Mutations in an antibody Fv designed against archaeal Alba

The target was the archaeal DNA/RNA-binding protein Alba: MAEVVESKEDENKKSGLQTIYVGTKPLIRYVMAAIALYLNERPNKLKIAARGRAISRAVDVAEVLRTLYLKGILDVEDVKIHTDRIEDKKSPGKTDRVSSMEILLRKKEEVLQRKQS

The starting Fv, numbered sequentially along each chain, was: VH: EVQLQESGPSLVKPSQTLSLTCSVTGDSVTSNLWSWIRKFPGNKLEYMGYIFLRGSTYYHPSLKSRISITRDTSKNQHYLQLSSVTTEDTATYYCANGPFAYWGEGTLVTVSA VL: DIVLTQSPATLSVTPGDSVSLSCRASQSVSSFLHWYQQKSHESPRLLIKYASILESGIPSRFSGSGSGTDFTLSINSVETEDFGMYFCQQENADYSTFGGGTKLEIK

Predicted complex (target, then binder):
Amino acid sequence: MAEVVESKEDENKKSGLQTIYVGTKPLIRYVMAAIALYLNERPNKLKIAARGRAISRAVDVAEVLRTLYLKGILDVEDVKIHTDRIEDKKSPGKTDRVSSMEILLRKKEEVLQRKQS
Amino acid sequence: EVQLQESGPSLVKPSQTLSLTCSVTGDSVTSNLWSWIRKFPGNKLEYMGYIFLRGSTYYHPSLKSRISITRDTSKNQHYLQLSSVTTEDTATYYCANGPFAYWGEGTLVTVSA
Amino acid sequence: DIVLTQSPATLSVTPGDSVSLSCRASQSVSSFLHWYQQKSHESPRLLIKYASILESGIPSRFSGSGSGTDFTLSINSVETEDFGMYFCQQENADYSTFGGGTKLEIK
Repeated sequence: MAEVVESKEDENKKSGLQTIYVGTKPLIRYVMAAIALYLNERPNKLKIAARGRAISRAVDVAEVLRTLYLKGILDVEDVKIHTDRIEDKKSPGKTDRVSSMEILLRKKEEVLQRKQS
Repeated sequence: EVQLQESGPSLVKPSQTLSLTCSVTGDSVTSNLWSWIRKFPGNKLEYMGYIFLRGSTYYHPSLKSRISITRDTSKNQHYLQLSSVTTEDTATYYCANGPFAYWGEGTLVTVSA
Repeated sequence: DIVLTQSPATLSVTPGDSVSLSCRASQSVSSFLHWYQQKSHESPRLLIKYASILESGIPSRFSGSGSGTDFTLSINSVETEDFGMYFCQQENADYSTFGGGTKLEIK
């Protein structure tokens, strides 16, 4: 499966939306990337996204963040599914269709109110 | 709340395989990352590796040739196997959940002839 | 490996004192540094995550600061239950290491 993390990441940086695209690396790397994004930018929302066989891995990343690494800080707000077209690396110029998922995480209400101190 | 408890032999002979079980209870059964850590005499802690619920593992490079972490989801148990042990593997072994907010009680394993 | 050097090795104080424990990394760990307390015959307890975020249920007299290579755990007005071992831990994407610990003991 081709990893498309960088092209989607570049597009989201232009829009100001931050997304962690889950691919084939060890899952902890995506977890740590999401934590780093949170610590450095303190966003109210962030996305975990994946395509094809990586979708179950994106769910694992989101759940580890929600239940462990950022427990009490983030919760799952929304899940969206799509069909995407991506370039076939074995046949340049041709595209394949793949399922994709985006998991939207949002700061819990309690965390938003603690910022006053 | 997660509760973790380590179990297994307290004494293992050199060259044998150390086998430990982590039993998990509580409402975090949806948690999908479980780790093993050990504490040597002299209070040195060493991170050994982890397993995700779906079976993906990571092992510290210094242990990669000797370590195996596996799971049985029907029993809510995770297992550590460390082969070819020496007296330098004498330590208290802990299982932990994720970034180590939940640790088991620890079990002392002595490797001695 | 990233070496975490904790100082002092032992800190003797009287209840009511305020103290600071140091953890220095051999290379930058950004904010991926955690602090633990371990009392005799107990498992480690997470106090501070990501350098400065207080874990739920931990008294507010504990605080953490720092980033990069220099980190500090502070205890404002030490209580008798605070005596024990304190460890720092770095957690990068590839592996984790722990400091050698600081023993906080009654003077």

All structures and changes in binding described here were predicted by computation, and none was measured.

In the first step, the model indicated that heavy Y50R with light Y50W/I53V left the interface about as strong as before. Heavy Y50 in CDR-H2 had packed on target I28, whereas the arginine hydrogen-bonded to target Y69. In CDR-L2, light W50 still covered target I35 and L39 but replaced a hydrogen bond to the Y69 backbone with packing, while light position 53 stayed peripheral. The pose shifted, and the starting design was retained.

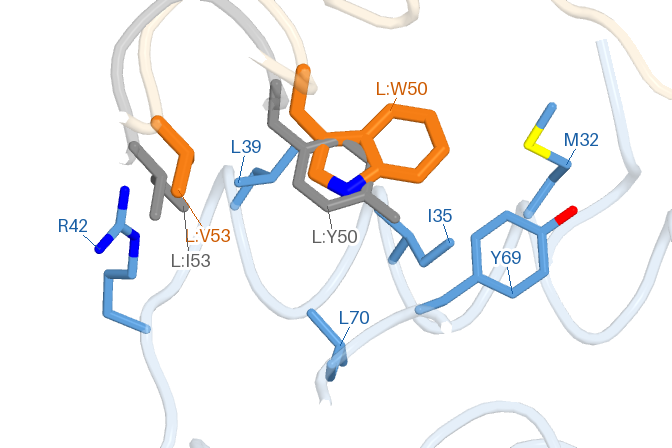
Light Y50W/I53V near target I35, L39, R42 and Y69, with old side chains gray, new ones orange and target residues blue. These views use one predicted model apiece and draw its polar contacts as dashes; the text goes by what most predictions agree on, which may be fewer bonds.

In the presence of heavy N32G/A101N and light S31L, predicted binding was enhanced. Light S31 in CDR-L1 had only grazed target L39, and the leucine packed against it, a plausible hydrophobic gain. Heavy position 32 remained marginal, and heavy 101 made no stable contact as either residue. No single mutation could be credited, and all three were carried forward.

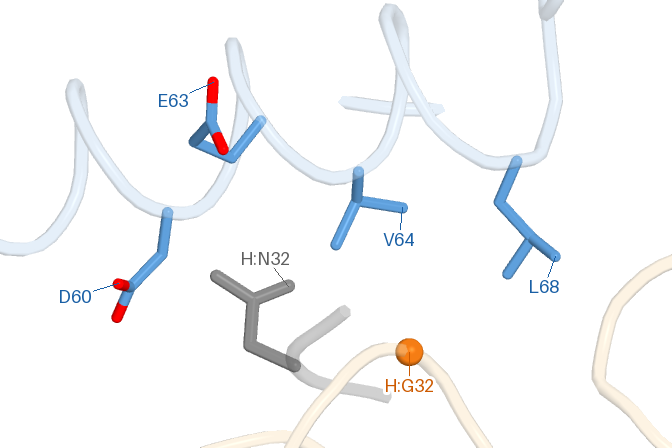
Heavy N32G beside target D60, E63, V64 and L68.

For the heavy G32D variant, computed affinity roughly matched the best design so far. Like the glycine, this CDR-H1 aspartate only brushed the target, at V64, T67 and L68, which offered no positive charge to pair with. It was not kept.

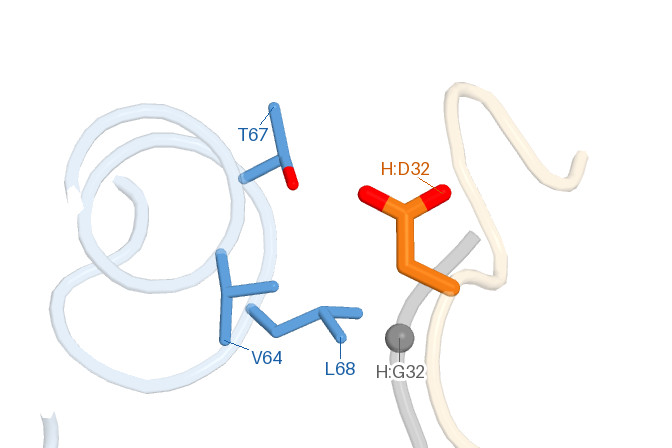
Heavy G32D beside target V64, T67 and L68.

According to the model, heavy G98A in CDR-H3 left the strength of the interface essentially intact. The added methyl group packed on target Y69, but neighboring heavy P99 lost its packing on target L68. The two effects may have canceled, and the glycine stayed.

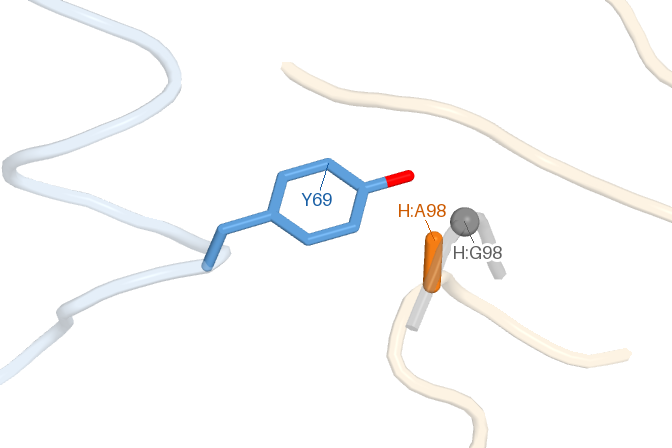
Heavy G98A beside target Y69.

With heavy L33T/F52I/L53N present, predicted binding was greatly diminished. Heavy F52 had packed on target L27 and V64, heavy L53 had packed on D60 and V64, and heavy L33 had lain near I28, L68 and Y69. The variant could not be placed reliably on the target, so its contacts were unknown. Removing an aromatic ring and making two leucines polar probably left too little to cover this largely hydrophobic surface. The set was discarded.

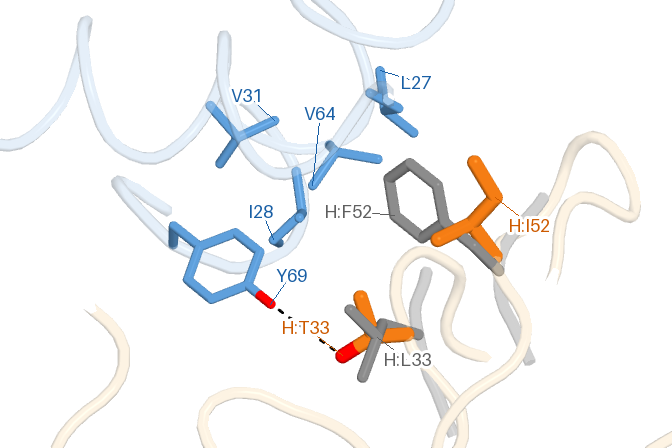
Heavy F52I/L33T with target L27, I28, V31, V64 and Y69.

The heavy R54Y variant had about the same predicted affinity as the best design so far. In CDR-H2, a salt bridge to target D60 gave way to a hydrogen bond with that residue and packing on both D60 and L27. This appeared to be an even trade, and the arginine was retained at this step.

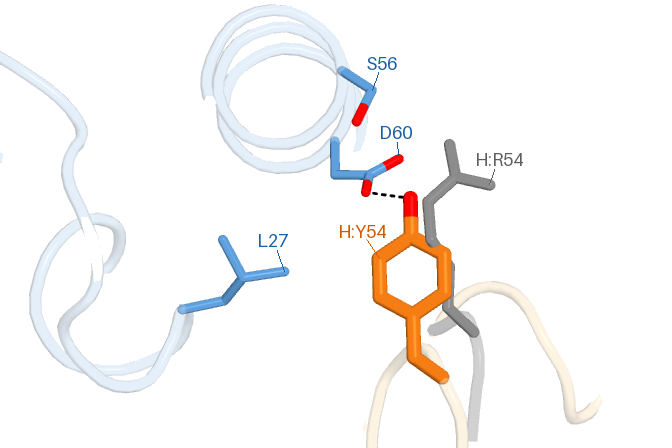
Heavy R54Y with target L27, S56 and D60.

The model indicated that light L31K strengthened the interface. The lysine preserved the leucine's packing on target L39 and added a hydrogen bond to its backbone. A long aliphatic stem ending in an amine probably suited a site offering both a hydrophobic side chain and a backbone carbonyl. The mutation was carried forward.

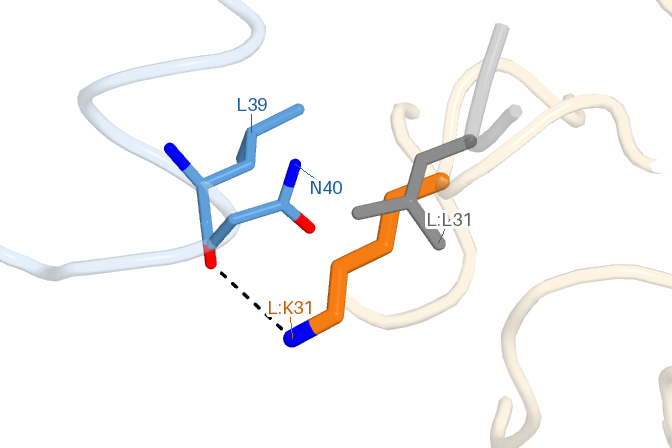
Light L31K beside target L39 and N40.

In the presence of heavy G32N/R54Y and light S30D, modeled binding was enhanced. The restored heavy N32 packed on target L68, which the glycine had only skimmed. Heavy Y54 packed on target D60, giving up the arginine's salt bridge and its hydrogen bonds to target S56. Light D30 hydrogen-bonded to target N40, which the serine had scarcely reached, and light K31 also packed there. Since R54Y alone had been neutral in an earlier design, the other two mutations were likelier sources of the gain, but neither was isolated. All three were kept.

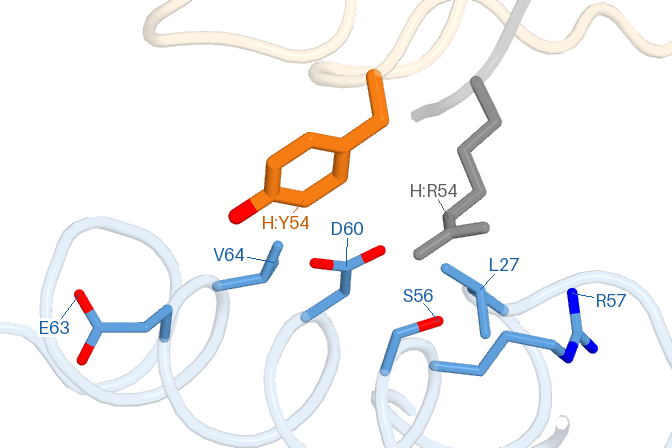
Heavy R54Y with target L27, S56, R57, D60, E63 and V64.

For the light A93G variant, predicted affinity fell far below the best design so far. Both residues made only slight contact with target R29, and although light K31 lost its packing on target N40, the contacts did not explain so large a drop. Glycine may have made CDR-L3 too flexible. The alanine was retained.

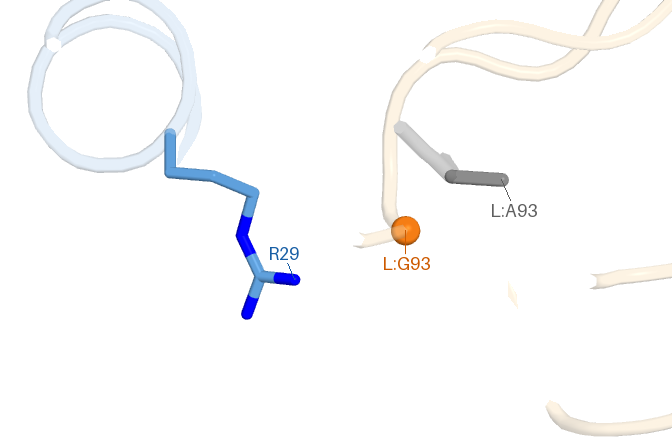
Light A93G beside target R29.

By the model's estimate, light Y50S greatly weakened the interface. The tyrosine had packed on target I35 and L39, whereas the serine made no lasting contact. The pose shifted, and heavy P99 lost its packing on target L68. Together with the tryptophan tolerated in the first step, this suggested that the two aliphatic target residues needed a large side chain across them. The tyrosine stayed.

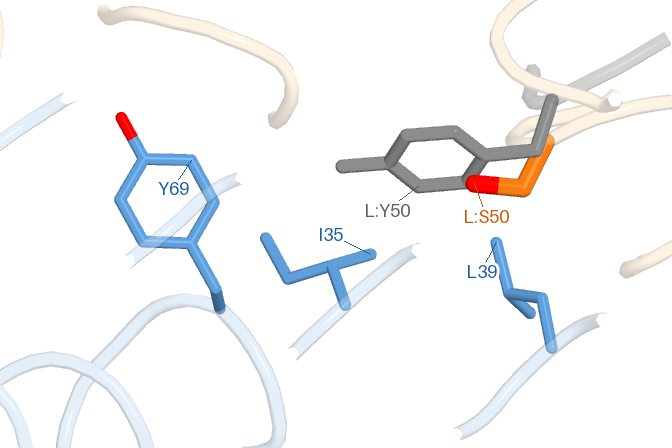
Light Y50S with target I35, L39 and Y69.

With heavy F52V and light Y50F/A93E present, predicted binding was sharply diminished. Heavy F52 had spanned target L27, I28 and V64, but the valine reached only L27. Light F50 preserved the packing on target I35 and L39, while light E93 formed no salt bridge with nearby target R29. Light D30 and K31 also lost contacts with target N40. The loss could not be assigned to one mutation, and none was kept.

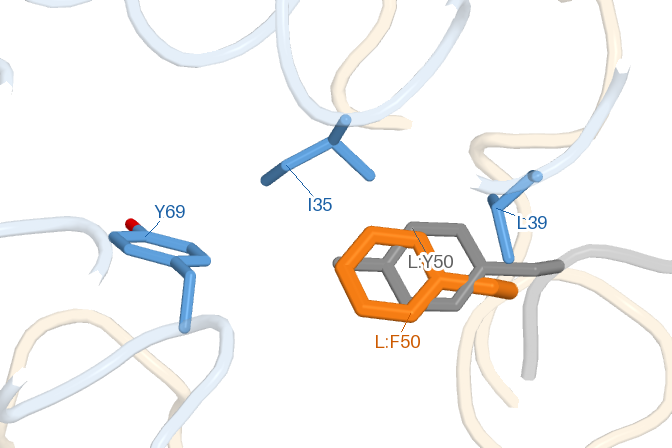
Light Y50F with target I35, L39 and Y69.

The variant carrying heavy F52M/Y54N and light D30Q had far lower computed affinity than the best design so far. Heavy M52, like the valine, packed only on target L27, suggesting that hydrophobicity alone could not replace the broad ring. Heavy N54 made little contact with target D60, and light Q30 lost the hydrogen bond to target N40. Any of these losses could have contributed, and the set was dropped.

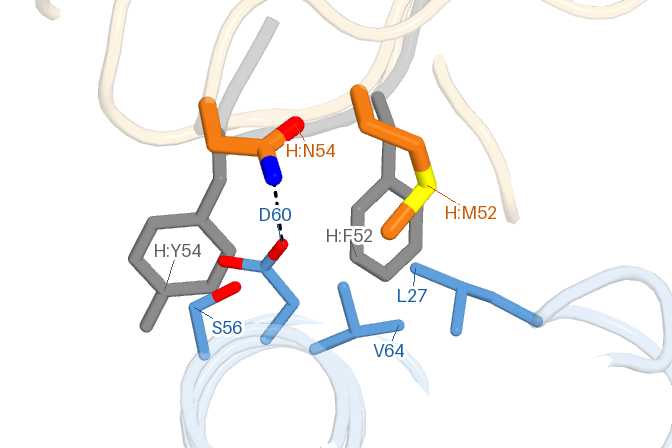
Heavy F52M/Y54N with target L27, S56, D60 and V64, the old binder overlaid on the new pose.

The model indicated that heavy S31Y/L33A/G98Y weakened the interface. Heavy Y31 and Y98 packed on target V64 and Y69, respectively, where the original residues had made only glancing contacts. However, heavy A33 lost the leucine's packing on target I28, light E91 came off target M32, and light K31 came off target N40. The added rings apparently did not compensate, and the mutations were not kept.

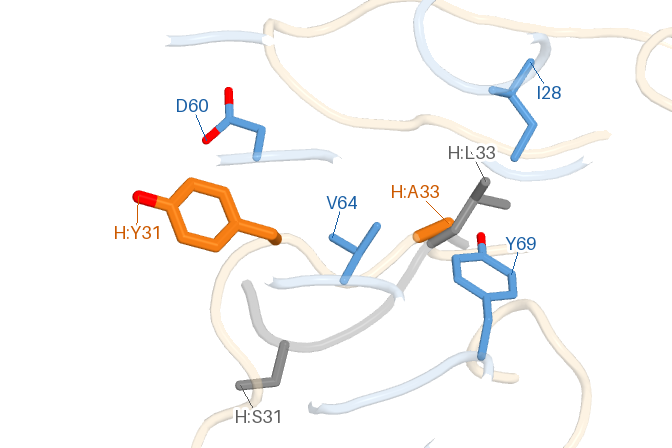
Heavy L33A/S31Y with target I28, D60, V64 and Y69.

In the presence of light F32L, predicted binding was enhanced. The leucine in CDR-L1 still packed on target M32 and A36 but lost the phenylalanine's contact with I35. Elsewhere, heavy Y58 and light D94 gained packing on target P26 and the heavy G98 backbone hydrogen-bonded to target Y69, although heavy F52 left target I28. The smaller side chain may have let the Fv settle more favorably against the helix. It was carried forward.

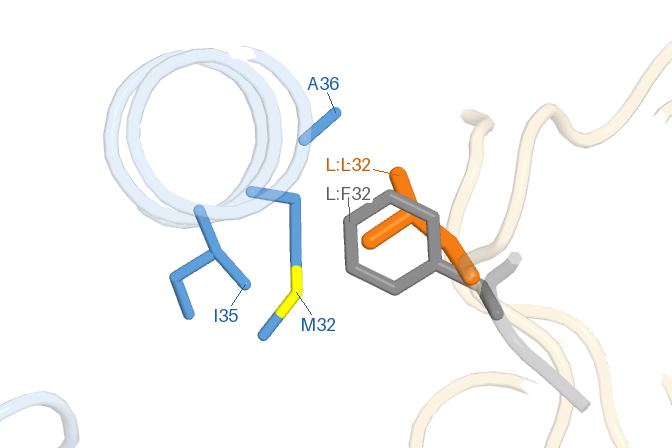
Light F32L with target M32, I35 and A36.

For the light D30S/K31L/A93P variant, predicted affinity decreased relative to the best design so far. Light S30 kept a hydrogen bond to target N40, while light L31 packed on L39 and N40 but lacked the lysine's hydrogen bond to N40. Light P93 remained marginal, and the recently gained contacts of heavy G98 and light D94 disappeared. The result agreed with the earlier preference for lysine, though the proline could also have altered CDR-L3. The set was discarded.

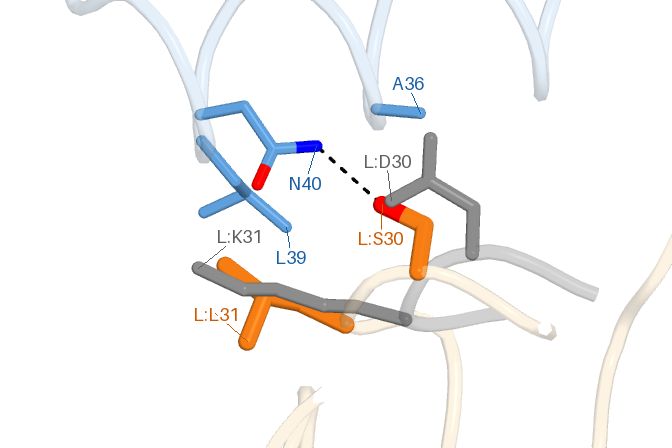
Light K31L/D30S with target A36, L39 and N40.

According to the model, heavy Y50W/Y54N with light D30E weakened the interface. Heavy W50 packed on target I28 but lost the tyrosine's hydrogen bond to its backbone. Heavy N54 hydrogen-bonded to and packed on target D60 but no longer reached E63. Light E30 lost the hydrogen bond to target N40, perhaps because it was too long, and light K31 lost its N40 contacts as well. None of the mutations was kept.

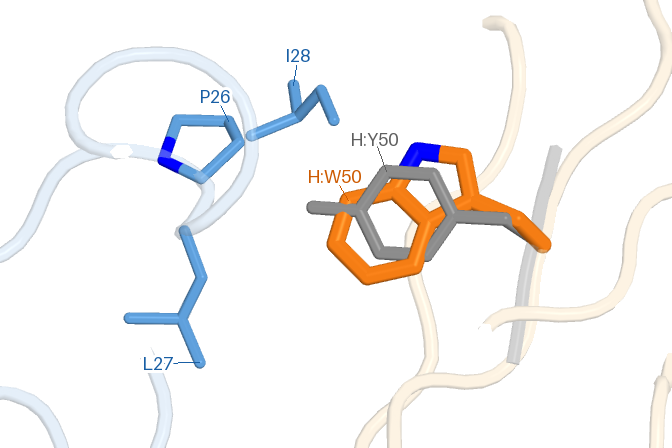
Heavy Y50W with target P26, L27 and I28.

The best design overall carried heavy R54Y/A101N and light S30D/S31K/F32L, with heavy position 32 restored to asparagine. It had a confidently modeled interface and was predicted to bind far better than the starting Fv.

Its sequence was: VH: EVQLQESGPSLVKPSQTLSLTCSVTGDSVTSNLWSWIRKFPGNKLEYMGYIFLYGSTYYHPSLKSRISITRDTSKNQHYLQLSSVTTEDTATYYCANGPFNYWGEGTLVTVSA VL: DIVLTQSPATLSVTPGDSVSLSCRASQSVDKLLHWYQQKSHESPRLLIKYASILESGIPSRFSGSGSGTDFTLSINSVETEDFGMYFCQQENADYSTFGGGTKLEIK

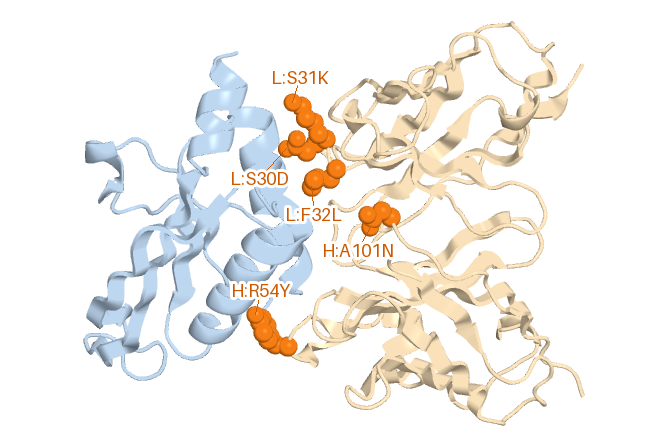
The whole final complex, with the target pale blue, the binder pale orange and side chains that differ from the start as orange spheres.

Overall, the predictions favored hydrophobic cover of the target's helices, bordered by hydrogen bonds. Single mutations gave the clearest preferences: a large aromatic residue at light 50 over target I35 and L39, leucine over phenylalanine at light 32 against target M32 and A36, and lysine over leucine at light 31 beside target L39 and N40. Combined mutations gave weaker support for a short hydrogen-bonding residue at light 30 facing target N40, phenylalanine at heavy 52 over target L27 and V64, and tyrosine or arginine at heavy 54 against target D60. Heavy Y50 on target I28, heavy P99 on target L68 and Y69, and the salt bridge from light D94 to target R29 also supported the modeled interface, though none was tested alone.

The predictions most clearly disfavored serine at light 50 and glycine at light 93. Every combination that replaced heavy F52, shrank heavy L33, placed asparagine at heavy 54 or lengthened light D30 was also predicted to bind less well, although those mutations were never isolated.